The binder covered a mostly helical surface on a CCA-adding enzyme C-terminal domain-containing protein from Chloroflexota. One side of this surface is rich in arginine and lysine, and the other carries leucines and aromatic rings bordered by glutamates.

Target sequence: MKRLNPPAKLTRVVKDTARLKLHLPLLNNPSLKPSEIYYFLQEYAPLAIKANIIAEDEPMIRQHLELFFSKLRYVKPCLNGEELQRLGIPAGTKLGEILEILHKARLDGEVTTKDDEEKLAQRLKP

Starting nanobody (VHH), numbered sequentially along the chain: EVQLVESGGGVVQPGGSLRLSCAASGSSSNFGSSAWYRQAPGKQRELVALITRAGVALSADSVKGRFTISRVNAKDTVYLQMNSLRPEDTALYYCYMVPVTEDDSIEYWGQGTLVTVSS

Here is the predicted structure of the unmutated complex.
């Protein structure tokens, strides 16, 4: 009996589904910030996350998975690298660090408008 | 290939502390997510703590507030600081890593380091 080799993308989803299942107890924590949920879950394929939502009985874990799947994975800073450079931030590692800070701030609700992001970026300028 | 070597296990009294280390060796040791698991006699292996590629550390409820995972990228080393140890923490502790590669199917496990908490 021969087995078919699944496509690499499908293999990734199956493995991510199993790996995430083993790690779900980490989401049973009411003190997690949206950014922590984001950085934990963004390492897994979206279909693997969906599969675990369907299977999960623990309400807090399901709530965190659903928050990421329906909302957090779509959250991006309003400012991009080009706009940060026009604000005087040089390309390279510093620009990347500022983008990450803006992203975390937006995920966590600390900034909600483009103007808020610009003010934060100005405070982080070298 | 990457080989994971755990160290720092031993025998300690209740309330004591231990620090576990996991060093990755090999020419391609570039870490993504890393974790510590443990397996007590007669029990299934369970996740203790995980640190993401972005540096976010998470701990299981059973060890929250007592155990802290951390890592030092320059040393290719992951640590587990274990405080306020209890007899139920007695287990073989395994290091786990997923390397940063385009092939996310690869995962590495260490041989384990024994922690015994007894009076």
């Amino acid at each position: 009996m021969k087995r078919l080799n699944p496509p690499a993308k499908l293999t990734r989803v199956v493995k991510d589904t199993a790996r995430l299942k083993l790690h779900l107890p980490l989401l049973n924590n009411p003190s997690l910030k949206p950014s922590e949920i984001y950085y934990f879950l963004q390492e897994y394929a979206p279909l693997a996350i969906k599969a675990n939502i369907i299977a999960e009985d623990e309400p807090m874990i399901r709530q965190h998975l659903e928050l990421f799947f329906s909302k957090l994975r779509y959250v991006k800073p309003c400012l991009n690298g080009e706009e940060l450079q026009r604000l005087g931030i040089p390309a390279g590692t510093k620009l990347g660090e500022i983008l990450e800070i803006l992203h975390k701030a937006r995920l966590d609700g600390e900034v909600t408008t483009k103007d808020d992001e610009e003010k934060l970026a100005q405070r982080l300028k070298p | 290939e990457v080989q994971l070597v755990e160290s720092g296990g031993g025998v300690v009294q209740p309330g004591g502390s231990l620090r576990l280390s996991c060093a990755a060796s090999g020419s391609s040791s570039n870490f993504g997510s890393s974790a510590w698991y443990r397996q007590a006699p007669g029990k299934q292996r369970e996740l203790v703590a995980l640190i993401t590629r972005a540096g976010v550390a998470l701990s299981a409820d059973s060890v929250k507030g007592r155990f802290t995972i951390s890592r030092v990228n320059a040393k290719d080393t992951v640590y587990l600081q274990m405080n306020s140890l209890r007899p139920e923490d007695t287990a073989l502790y395994y290091c786990y890593m997923v390397p940063v590669t385009e092939d996310d199917s690869i995962e590495y496990w260490g041989q384990g380091t024994l922690v015994t908490v007894s009076s």

All structures and effects here come from comparing computed models of the complex, and none was measured.

At the start, the nanobody's CDR2 and framework L47 lay over target H23, L26, E36, Y39 and F40. CDR3 met target R12 and R19, while S33 in CDR1 hydrogen-bonded to target E43. Each candidate was made from the parent sequence, meaning the best design up to that point, and only swaps that improved on it were carried forward.

## Candidate 1: V98→P

V98→P in CDR3 left predicted binding unchanged. Valine and proline both only grazed target R19. The salt bridge from binder E107 to that arginine disappeared at no evident cost.

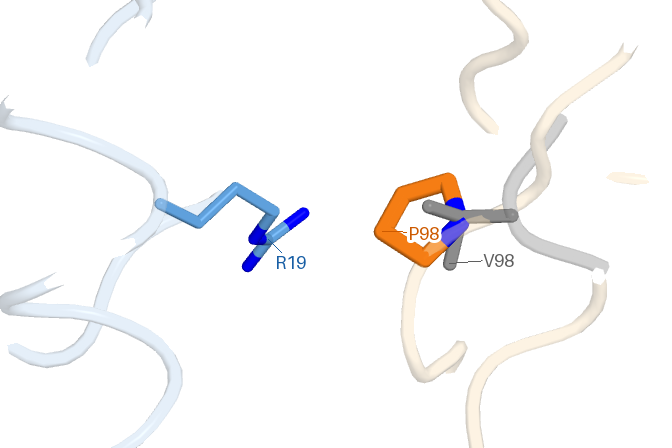
V98→P beside target R19, with the old side chain in gray, the new one in orange and the target in blue. Throughout, dashed lines are the polar contacts of just the one model drawn; some don't hold up in repeat predictions, and the text doesn't count them.

## Candidate 2: R53→D

The CDR2 swap R53→D was predicted to destabilize the complex. The backbone hydrogen bond to target E43 survived, and binder E107 gained a salt bridge to target K15, so the contacts do not explain the decline. Replacing a positive charge with a negative one near E43 may have been unfavorable.

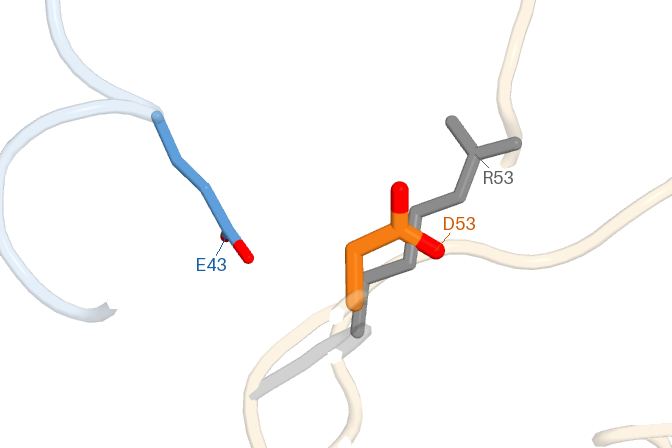
R53→D beside target E43.

## Candidate 3: L58→K

With L58→K in CDR2, predicted binding was greatly reduced. Leucine had rested against target L26 and F40, and the variant could not be placed reliably on the target. A charged amine probably fits poorly on that nonpolar patch.

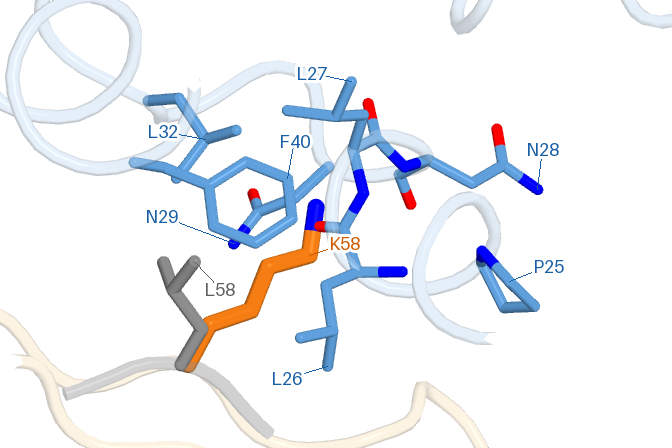
L58→K laid onto the parent's pose, near target L26, L32 and F40.

## Candidate 4: A54→W + D104→E

Together, A54→W in CDR2 and D104→E in CDR3 reduced predicted binding. Tryptophan kept alanine's contact with target Y39 and also reached Q42 and E43, while glutamate reproduced aspartate's contacts with target R12 and R19. However, binder L50 lost touch with target L26, and binder T52 with target F40. The bulky ring may have shifted CDR2, but neither swap was tested alone.

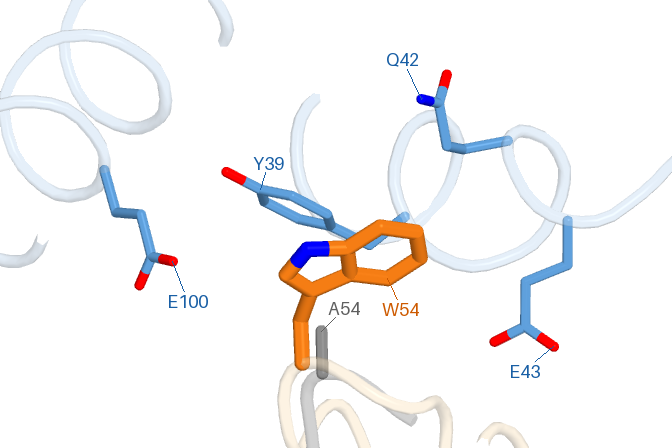
A54→W with target Y39, Q42 and E43.

## Candidate 5: S105→D

Predicted binding stayed about level after S105→D in CDR3. Aspartate added a contact with target K15 and retained the hydrogen bond to target R19, which came from the binder's backbone and so did not require serine.

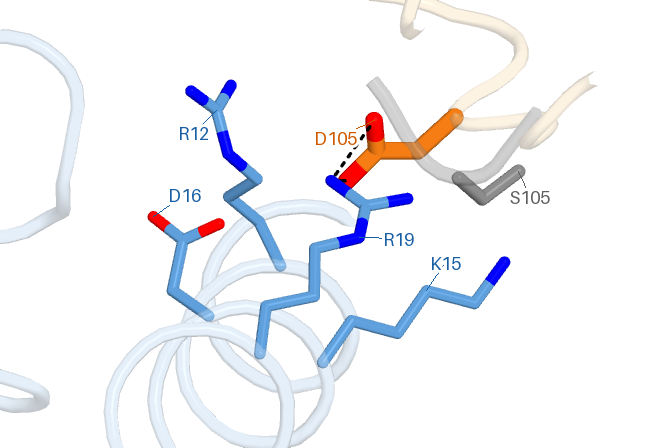
S105→D among target R12, K15, D16 and R19.

## Candidate 6: V56→T

V56→T in CDR2 made no appreciable difference to predicted binding. Valine had touched target E36 and Y39, whereas threonine, similar in shape but more polar, touched only E36. This position's contact with Y39 seemed to matter little.

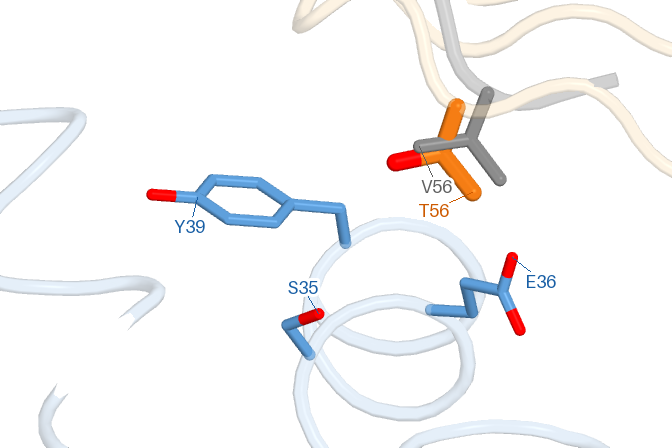
V56→T near target E36 and Y39.

## Candidate 7: S33→W

Predicted binding was reduced by S33→W in CDR1. Serine's hydrogen bond to target E43 gave way to ring contacts with target H23 and E43. Binder T52 also came off target F40, and binder K64 lost its hydrogen bond to target N29, suggesting that the large ring disturbed the fit well beyond its own site.

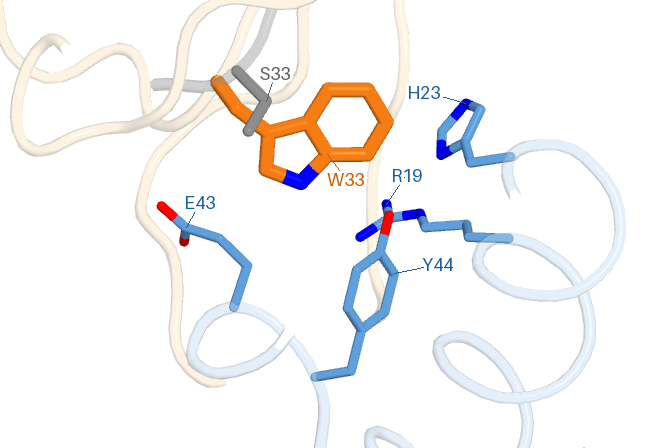
S33→W with target R19, H23, E43 and Y44.

## Candidate 8: L58→F

L58→F in CDR2 was predicted to stabilize the complex, and it entered the parent sequence. Phenylalanine kept leucine's contacts with target L26 and F40 and extended to L32. Where lysine had fared badly, a larger nonpolar side chain apparently covered the hydrophobic patch more fully.

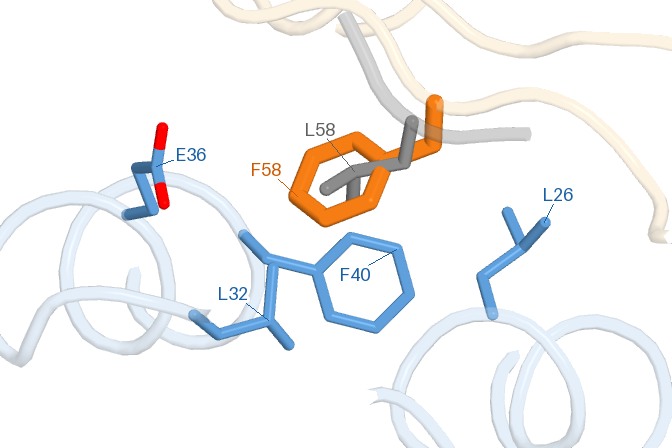
L58→F with target L26, L32, E36 and F40.

## Candidate 9: S34→M + S105→R

Pairing S34→M in CDR1 with S105→R in CDR3 improved predicted binding, and both were carried forward. Position 34 had no consistent target contact before or after. Serine 105 had hydrogen-bonded to target K15 and R19. Arginine kept the backbone bond to K15, lay against target K15, D16 and Y44, formed a salt bridge with D16 and hydrogen-bonded to the backbone of target E43, although it also approached the positive target R12.

Elsewhere, binder Y37 and Y96 engaged target R19 and binder T52 met target Y39, while binder L50 left target L26. Arginine's reach to an acidic partner is a plausible source of the gain, but an indirect effect of methionine cannot be excluded.

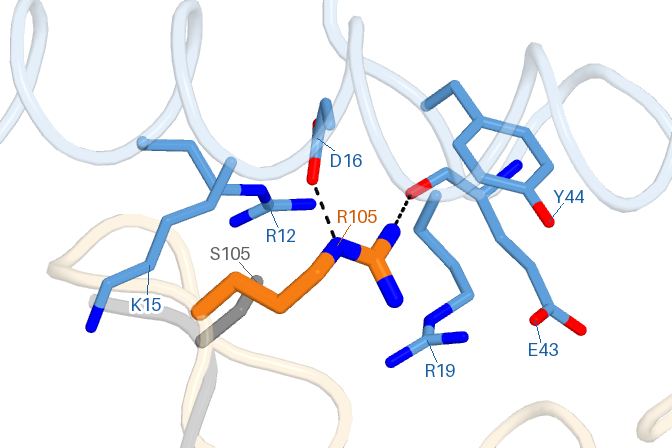
S105→R among target R12, K15, D16, R19, E43 and Y44.

## Candidate 10: T52→N + R105→G

T52→N in CDR2 plus R105→G in CDR3 was predicted to destabilize the complex severely. No dependable binding arrangement emerged. Threonine had touched target Y39, and glycine lacks any side chain to replace arginine's bridge to target D16. Either swap, or both, could have been responsible.

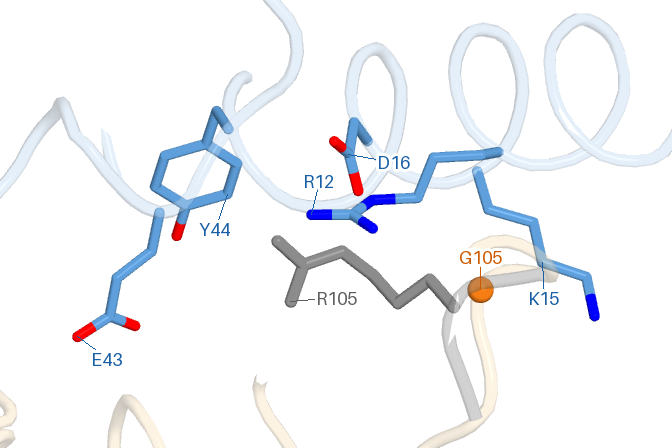
R105→G laid onto the parent's pose, near target K15, D16, E43 and Y44.

## Candidate 11: A54→P

After A54→P in CDR2, predicted binding was essentially unchanged. Proline, also compact and nonpolar, sat against target Y39 as alanine had. Binder R105 traded its hydrogen bond to the backbone of target E43 for contact with target R19.

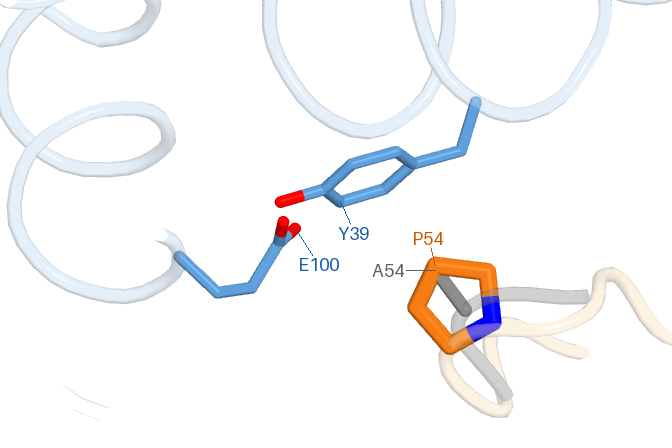
A54→P near target Y39 and E100.

## Candidate 12: T52→L

The single CDR2 swap T52→L sharply reduced predicted binding. Leucine still touched target Y39, but binder Y37 lost its hydrogen bond to target R19, and binder L50 separated from target H23. The longer side chain may have changed how the nanobody sat, or the loop may have needed threonine's hydroxyl and branching.

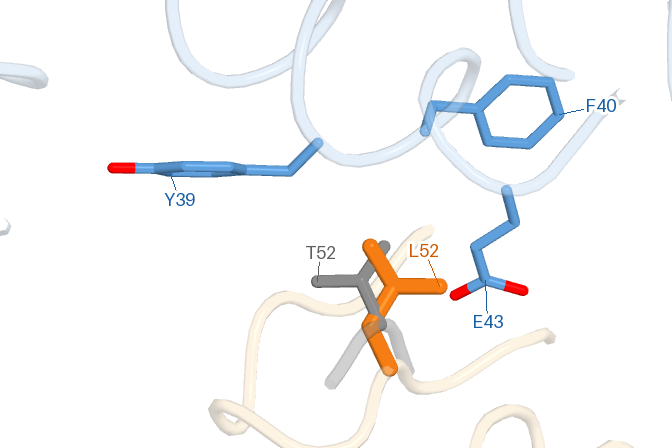
T52→L with target Y39, F40 and E43.

## Candidate 13: Y96→R

A large reduction in predicted binding followed Y96→R in CDR3. Tyrosine had lain against target R19, and aromatic rings are good partners for arginine's flat, charged end. The swap put a second positive charge there instead, which likely caused repulsion. The hydrogen bond from binder Y37 to R19 was lost too.

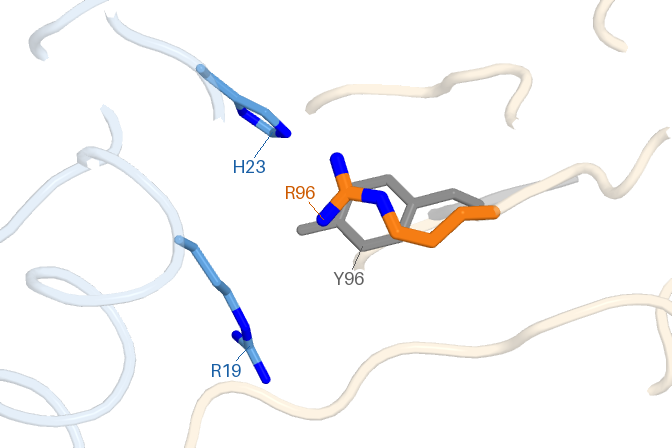
Y96→R beside target R19 and H23.

## Candidate 14: R105→E

R105→E in CDR3 was predicted to destabilize the complex. Glutamate found no lasting partner, giving up arginine's contacts with target K15, D16, E43 and Y44. Around target R19, binder Y96 switched from packing to hydrogen bonding, binder E107 gained contact and binder Y37 lost its bond. Since aspartate had earlier matched serine here, losing arginine's network seems a better explanation than a penalty for acidity itself.

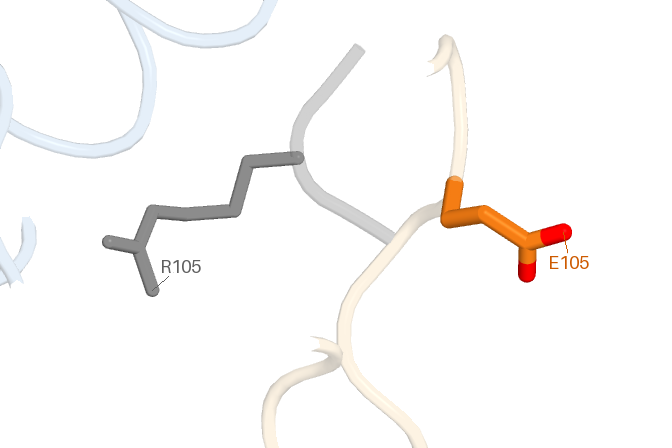
R105→E with the parent binder laid onto the new pose and no target residue near enough to draw.

## Candidate 15: A54→E

A54→E in CDR2 greatly improved predicted binding and became part of the parent sequence. Glutamate preserved the contact with target Y39 and added a hydrogen bond to target Q42, despite lying near the like-charged target E100. Binder R105 also gained contact with target R19 and exchanged its bond to the backbone of target E43 for a salt bridge with that residue. The benefit probably reflected a polar reach that alanine and proline lacked, perhaps helped by the change in CDR3.

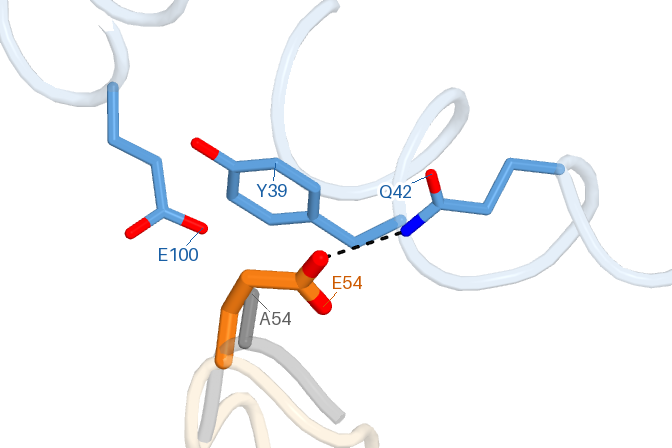
A54→E with target Y39, Q42 and E100.

## Candidate 16: F58→N

F58→N in CDR2 reduced predicted binding. Phenylalanine had spanned target L26, L32, E36 and F40, but asparagine reached only L26. Binder V56 also lost contact with target Y39, and binder E54 no longer lay near target E100. As with lysine, a polar side chain seemed ill suited to this patch.

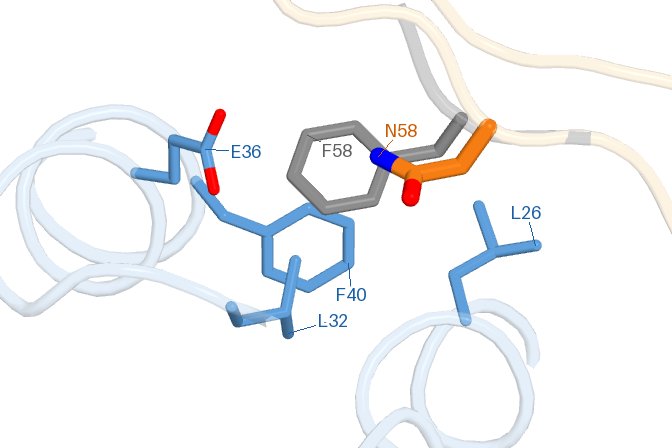
F58→N with target L26, L32, E36 and F40.

## The resulting design

Candidate 15 was the best overall, carrying S34→M + A54→E + L58→F + S105→R. Its predicted binding was greatly improved over the start, and its interface was modelled with confidence.

Final sequence: EVQLVESGGGVVQPGGSLRLSCAASGSSSNFGSMAWYRQAPGKQRELVALITREGVAFSADSVKGRFTISRVNAKDTVYLQMNSLRPEDTALYYCYMVPVTEDDRIEYWGQGTLVTVSS

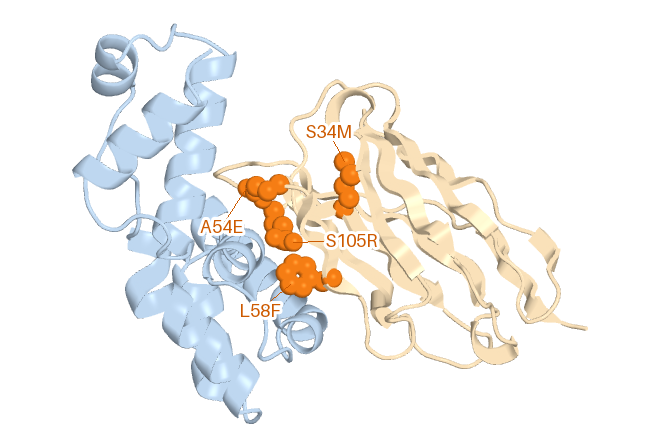
The final complex, with the target in pale blue, the binder in pale orange and the side chains that differ from the start as orange spheres.

## What this target wants

In CDR2, the predictions favored a large hydrophobic side chain at binder position 58, with phenylalanine the best tried against target L26, L32 and F40. They also favored glutamate at 54, reaching target Q42, and threonine at 52 beside target Y39. In CDR3, they preferred tyrosine at 96 against target R19, which framework Y37 also engaged. Arginine at 105, bridging to target D16 and E43, was favored as well, though it was only ever assessed alongside binder M34.

The predictions argued against polar or charged residues at binder position 58, leucine at 52, aspartate at 53, arginine at 96 and giving up R105. Tryptophan was disfavored at 33 and remains suspect at 54: in both candidates, new contacts at the swapped site came with lost contacts elsewhere.